Ranking nanobody variants against 5-carboxymethyl-2-hydroxymuconate isomerase

The surface covered by this nanobody consisted of two helical stretches and a short loop on 5-carboxymethyl-2-hydroxymuconate isomerase from Alphaproteobacteria. Acidic and basic side chains lay among small nonpolar patches. All structures and binding outcomes described here were computed, and none was measured.

Target sequence: MPNVKLYIDDSRYAEARPRISALLPGLRDMLCARLEVDRAACQLAVLPVLALPDQPGINAELHVLPRASRSRDRLEAVAAELRTLLAQDSGLTVAVRIVTLDAATYVALK

Starting nanobody sequence: ELQLVESGGGLVQAGGSLTVSCAASGDISRVIWSGWSRQAPGKERELVAEISRTGILIHADTVKGRFTISRDNAKNTLYLQMNSLKPEDTAMYYCAAGGLDRKGKAVYHWGQGTQVTVSG

A model of the two together, with the target as the first chain:
């Protein structure tokens, strides 16, 4: 189950929003296919934030549960694809972080 | 329906090279990634290489520097160039593709496979 938050520098948000909004369905489908989950299992949100001007314009954060199919190589490829898609459409520098959650302690009510 | 057909397998001497290909036909619009996996006798199927729609590549550590995946979008054909082949590379090589169906369910497709045998 991927939970995805895209933090975007608020000073750049109005300019980038139409392109990012148009990209979101394709990002969700890419994440679902690569992480092997159905569309309903991927939560994706964009959050404008106050940021320093010398930091990436987008900081993408993914929380995922562990699976055998979610090897480090697979997660690195997902991060690279996400960074490429976001940077191409927004023109902003993008950082991506993926964190694997502990299945024994993770709780989600949907 | 999406169909995947592999070709190009055969017998090759150790140190040699071989290219296998995979022709895709049918409903290719839903494919988000495609790639190659292999299965040697008595072993589990393992990832060899993958390429995403945007061109991001994965190669298994065992083949890095020797195998190269590529794609010809005009022909809907996926290639695996295998160089510096070793007897350990002997396996059935399967083309695979992944995406979502119309209901948003994750789906995978596999071809029938093509045999690669490395001798010597």
């Amino acid at each position: 189950m991927p939970n995805v938050k895209l933090y975007i520098d608020d000073s750049r948000y109005a300019e980038a929003r139409p392109r990012i909004s148009a990209l979101l369905p394709g990002l969700r489908d890419m994440l679902c296919a690569r992480l092997e989950v159905d569309r309903a299992a991927c939560q994706l949100a964009v959050l404008p934030v106050l940021a320093l001007p010398d930091q990436p314009g987008i900081n993408a954060e993914l929380h995922v549960l562990p699976r055998a199919s979610r090897s480090r190589d697979r997660l690195e490829a997902v991060a690279a694809e996400l960074r490429t898609l976001l940077a191409q459409d927004s023109g902003l520098t993008v950082a991506v972080r993926i964190v694997t959650l502990d299945a024994a302690t993770y709780v989600a009510l949907k | 329906e999406l169909q995947l057909v592999e070709s190009g397998g055969g017998l090759v001497q150790a140190g040699g090279s071989l290219t296998v290909s995979c022709a895709a036909s049918g409903d290719i619009s839903r494919v988000i990634w495609s790639g190659w996996s292999r299965q040697a006798p008595g072993k589990e199927r393992e990832l060899v290489a993958e390429i995403s729609r945007t061109g991001i590549l994965i190669h298994a550590d065992t083949v890095k520097g020797r195998f190269t995946i590529s794609r010809d979008n005009a022909k809907n054909t996926l290639y695996l160039q295998m160089n510096s082949l070793k007897p350990e590379d002997t396996a059935m090589y399967y083309c695979a593709a992944g995406g979502l169906d119309r209901k948003g369910k994750a789906v995978y497709h596999w071809g029938q496979g093509t045999q690669v045998t490395v001798s010597g």

Residues are numbered sequentially along each chain, not by an antibody scheme. In the starting model, the binder's CDR1 loop rested on the target helix bearing D29, M30, A33 and R34. CDR2 lay mainly along the other helical stretch, from target D73 to L85, while CDR3 reached from the first helix across target E36 to R39. Each variant was made from the best design so far, the incumbent, and compared with it.

1. I32K was assessed, and the predicted verdict was a large loss. Binder I32 in CDR1 had rested against target D29, M30 and A33, but the lysine variant could not be placed reliably on the target. Although D29 might have seemed an inviting partner for a positive charge, the methionine and alanine made this patch partly nonpolar, and burying a charge there was probably costly.

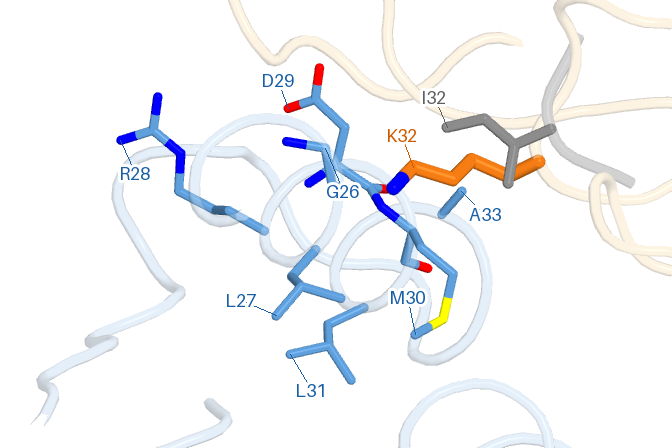
I32K overlaid on the earlier design's pose, with the old side chain gray, the new one orange and target residues, including D29, M30 and A33, blue. In every panel, a dashed line is a polar contact in that particular model; the description keeps to bonds found in a majority of the models.

2. With S52N applied, predicted binding was reduced. Binder S52 in CDR2 had formed a hydrogen bond with target E81, and the variant had no dependable binding arrangement. Asparagine can also donate hydrogen bonds, but its longer side chain may not have fitted where the small hydroxyl did.

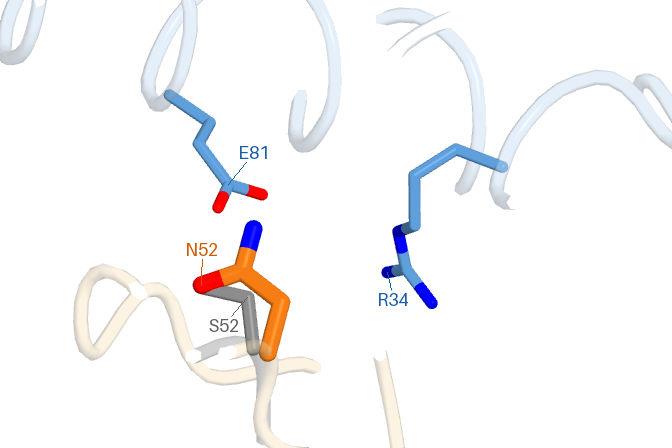
S52N overlaid on the earlier design's pose, beside target R34 and E81.

3. If tested, L100M was expected to come out ahead of the incumbent. Binder L100 in CDR3 had touched target D29 and C32. Methionine kept both contacts and also reached target A33, D38 and R39. Its longer, unbranched chain probably followed the surface more closely where the helix gave way to the loop. L100M was carried forward.

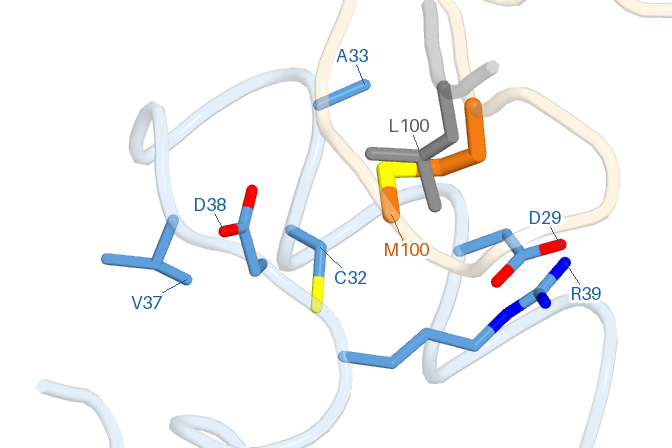
L100M with target D29, C32, A33, D38 and R39.

4. For the variant combining W33Y and K105S, predicted binding was about unchanged. Tyrosine at binder position 33 lay against target A33 and R34, as tryptophan had. In CDR3, serine only grazed target D38, which lysine had leaned on. Binder M100 also lost its contact with target R39, and binder A106 its backbone hydrogen bond to D38. Either these contacts mattered little or the two mutations offset each other. Neither was kept from this variant.

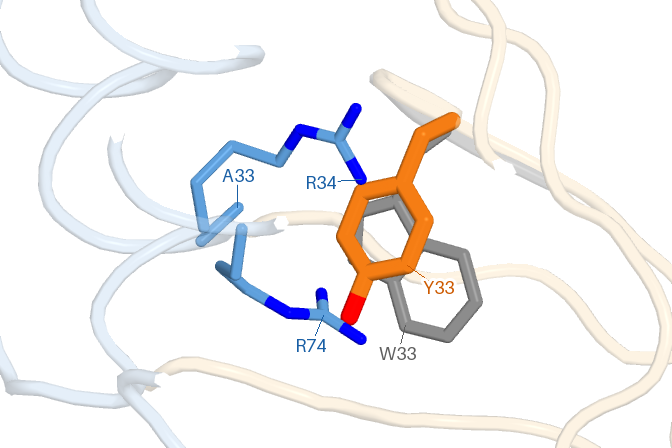
W33Y with target A33, R34 and R74.

5. I58L was evaluated, and the computed verdict was a gain. Binder I58 in CDR2 had contacted target D73, R74 and A77, whereas leucine contacted only D73. Nearby, binder S52 now fitted closely against target E81. Moving the side chain's branch point may have let CDR2 settle more comfortably, but the contacts alone did not explain the gain. I58L joined L100M in the incumbent.

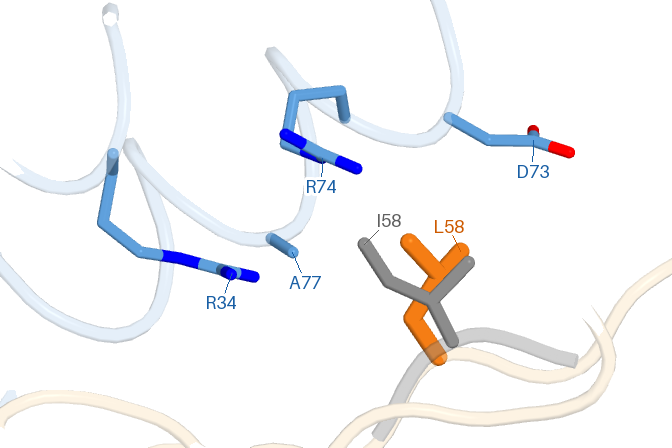
I58L with target R34, D73, R74 and A77.

6. With A106F in place, modelled binding was greatly reduced. In the incumbent, binder A106 in CDR3 had only brushed target C32, V37 and D38. Phenylalanine instead met target G26, D29 and M30, and the whole nanobody sat differently. The ring probably lacked room in the original arrangement, so its new contacts reflected displacement of the binder.

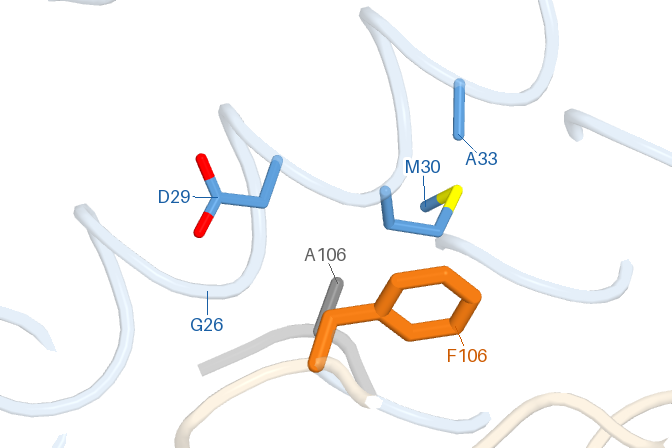
A106F, with the earlier binder overlaid on the variant's pose, near target G26, D29, M30 and A33.

7. Tested together, W33Y and L58R were expected to fall behind the incumbent. Binder Y33 again preserved the contacts with target A33 and R34. Binder R58 formed a salt bridge with target D73 and touched R74 and A77, but it also brought positive charge close to target R34 and R74. Binder E50 lost its salt bridge to R74. These costs apparently outweighed both the new bridge and the relief of a like-charge approach between binder D61 and target D73. Arginine was the likelier cause, though it was not tried alone.

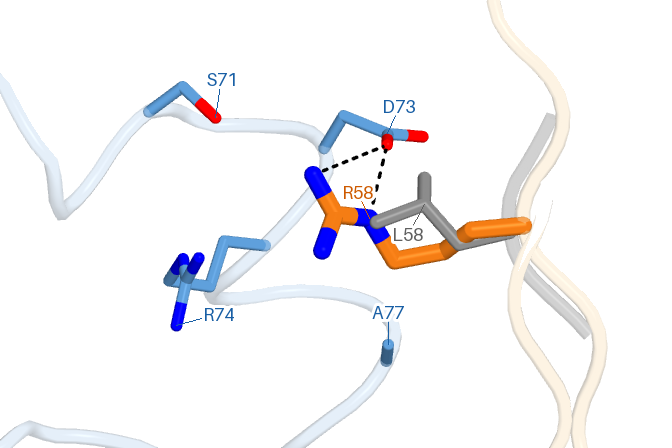
L58R with target S71, D73, R74 and A77.

8. For the I32Y and W33Y variant, predicted binding improved. Both CDR1 tyrosines kept their predecessors' partners: target D29, M30 and A33 for position 32, and target A33 and R34 for position 33. Binder T54 also gained a backbone hydrogen bond to target E81. A broad ring with a polar tip plausibly suited this partly nonpolar, partly charged helix. Neither mutation was tried alone, so the credit belonged to the pair, and both were carried forward.

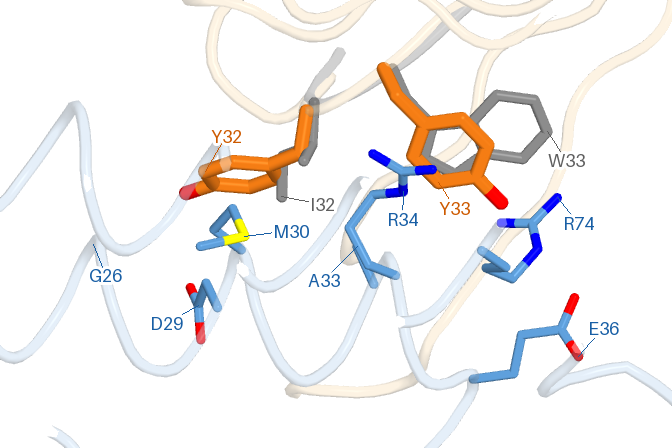
I32Y and W33Y with target residues including D29, M30, A33 and R34.

9. Y32T and T54N were assessed together, and the predicted verdict was a large loss. Binder Y32 had covered target D29, M30 and A33. Binder T54 had made two hydrogen bonds to target E81, one involving backbone, while nestling against E81, T84 and L85. The variant gave no trustworthy model of the complex. Shrinking one side chain and reshaping the other may have loosened the hold on both helices, but their effects could not be separated.

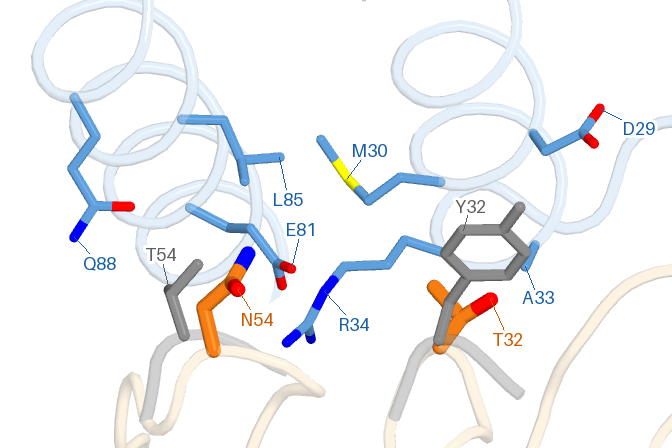
Y32T and T54N with target residues including D29, M30, A33, E81 and L85.

10. With Y32N applied, predicted binding fell sharply. The binder's ring had lain across target D29, M30 and A33, and with asparagine no convincing placement emerged. Isoleucine and tyrosine had both been accommodated here, while the variants carrying lysine, threonine or asparagine had fared badly. This suggested a need for an uncharged side chain with substantial nonpolar surface.

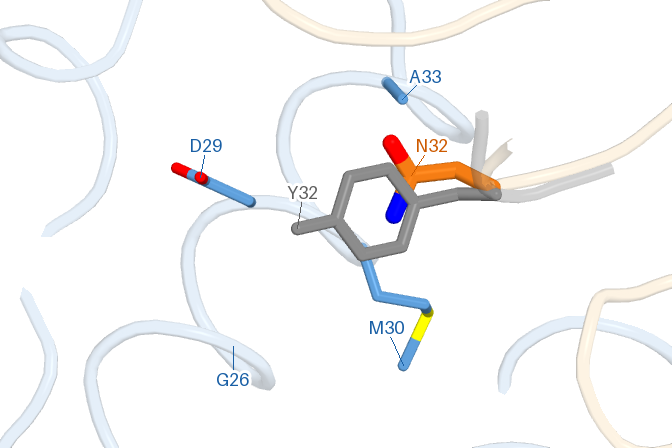
Y32N with target G26, D29, M30 and A33.

11. If tested, E50K was expected to finish far behind the incumbent. Binder E50 in CDR2 had formed salt bridges with target R34 and R74, one from each helical stretch. The lysine variant found no reliable seat on the target. Reversing the charge presumably turned two attractions into repulsions, echoing the variant that had put arginine at binder position 58 near the same pair.

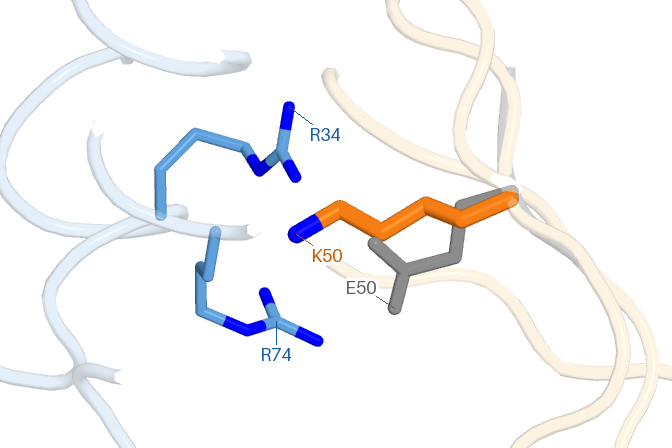
E50K overlaid on the earlier design's pose, beside target R34 and R74.

12. For the D101N and G104R variant, computed binding deteriorated greatly. Binder D101 had only skimmed target R39, and asparagine made no consistent contact. Binder R104 kept the backbone-to-backbone hydrogen bond that glycine had made with R39, but laid its own positive side chain against that arginine. Repulsion was a plausible cause, as was strain in CDR3 after losing a flexible glycine. A contribution from D101N could not be excluded.

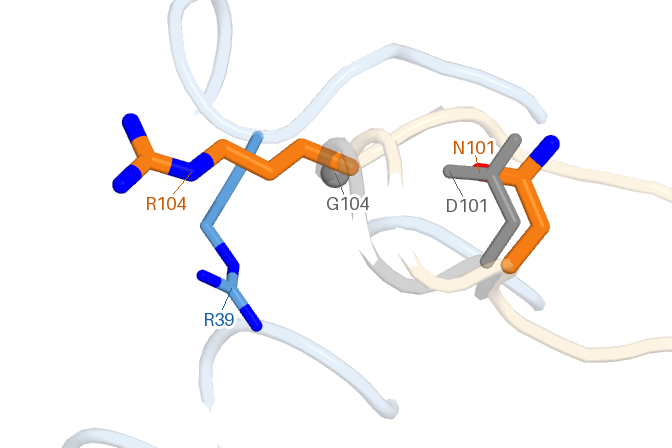
D101N and G104R with target R39.

13. T54Y was evaluated, and the modelled verdict was a large loss. Tyrosine still touched target E81 and L85, but both hydrogen bonds from binder T54 to E81 disappeared, along with the contact to target T84. Threonine offers a hydroxyl and a methyl group close to the backbone. Tyrosine's hydroxyl, at the far end of a ring, probably could not serve the same purpose.

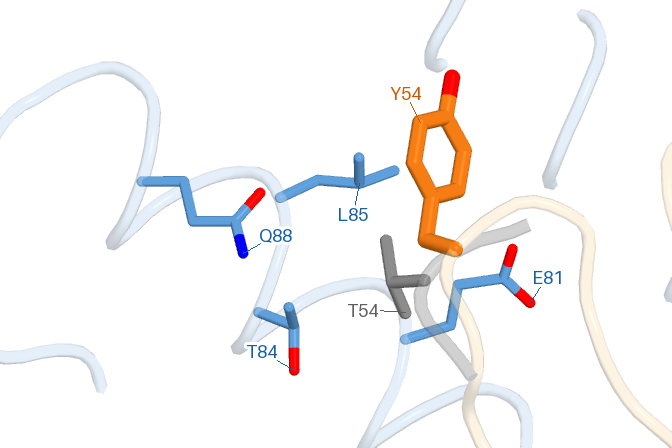
T54Y with target E81, T84, L85 and Q88.

14. With R102Y in place, predicted binding was roughly maintained. Binder R102 in CDR3 had made only glancing contact with target R39, and tyrosine did the same. The position was probably too peripheral for the change in charge and shape to matter. The incumbent kept its arginine.

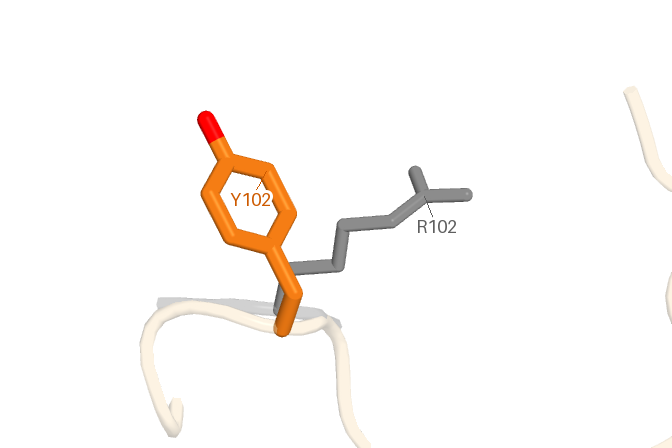
R102Y, with no target residue near enough to be drawn.

15. Tested alone, K105S was expected to come out about level with the incumbent. Binder K105 had rested against target D38 and formed a salt bridge with it. Serine replaced these with a hydrogen bond, while binder A106 lost its backbone hydrogen bond to D38. Salt bridges exposed to water often contribute little, which may explain the even exchange. The lysine stayed.

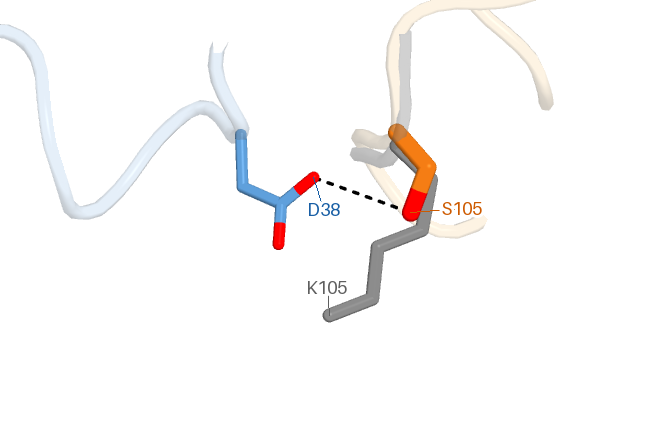
K105S with target D38.

16. For the M100R and K105H variant, predicted binding deteriorated severely. Binder M100 had lain against target D29, C32, A33 and R39, and binder K105 had paired with target D38. The variant could not be positioned with confidence. Because position 105 had tolerated serine, suspicion fell on putting arginine into methionine's place beside target R39. Histidine was not tried alone, however, so this remained an inference.

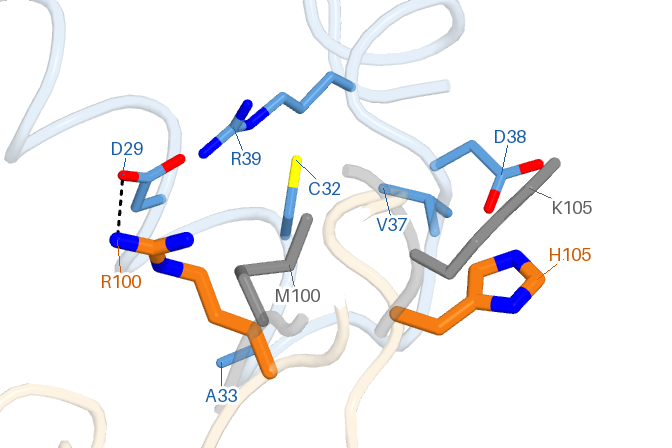
M100R and K105H with target D29, C32, A33, V37, D38 and R39.

The best design overall was variant 8, carrying I32Y, W33Y, I58L and L100M. It was predicted to bind far better than the starting nanobody, although confidence in its modelled interface was only moderate.

Final nanobody sequence: ELQLVESGGGLVQAGGSLTVSCAASGDISRVYYSGWSRQAPGKERELVAEISRTGILLHADTVKGRFTISRDNAKNTLYLQMNSLKPEDTAMYYCAAGGMDRKGKAVYHWGQGTQVTVSG

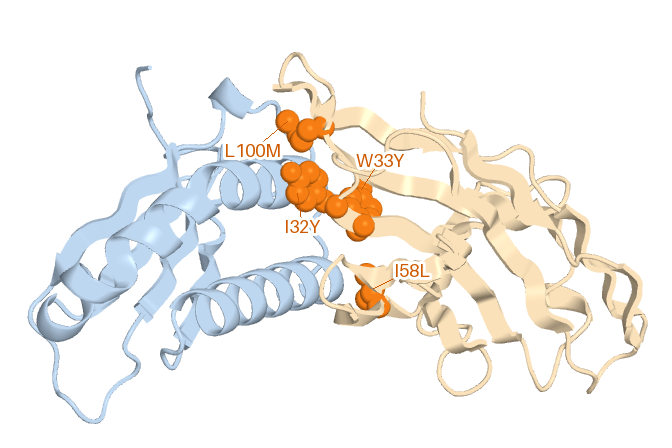
The whole final complex, with the target pale blue, the binder pale orange and the side chains that differ from the start shown as orange spheres.

Against the target helix bearing D29, M30 and A33, the predictions favored sizeable uncharged side chains: tyrosines at binder positions 32 and 33, and a flexible methionine at 100. They favored a negative charge at binder position 50 to engage target R34 and R74, and small hydroxyl-bearing residues at 52 and 54 to hydrogen-bond with target E81. Leucine was the best of the residues tried at binder position 58. Near the target's loop, the preferred design kept binder G104 and A106 small, while positions 102 and 105 each tolerated a substitution.

The predictions argued against positive charge close to target R34 and R74 and, less certainly, pressed against target R39. They also disfavored lysine or small polar residues at binder position 32, and larger side chains at 52, 54 or 106. A new contact or salt bridge was not enough by itself, and the favored side chains were those that appeared to suit the size and charge of their whole surroundings.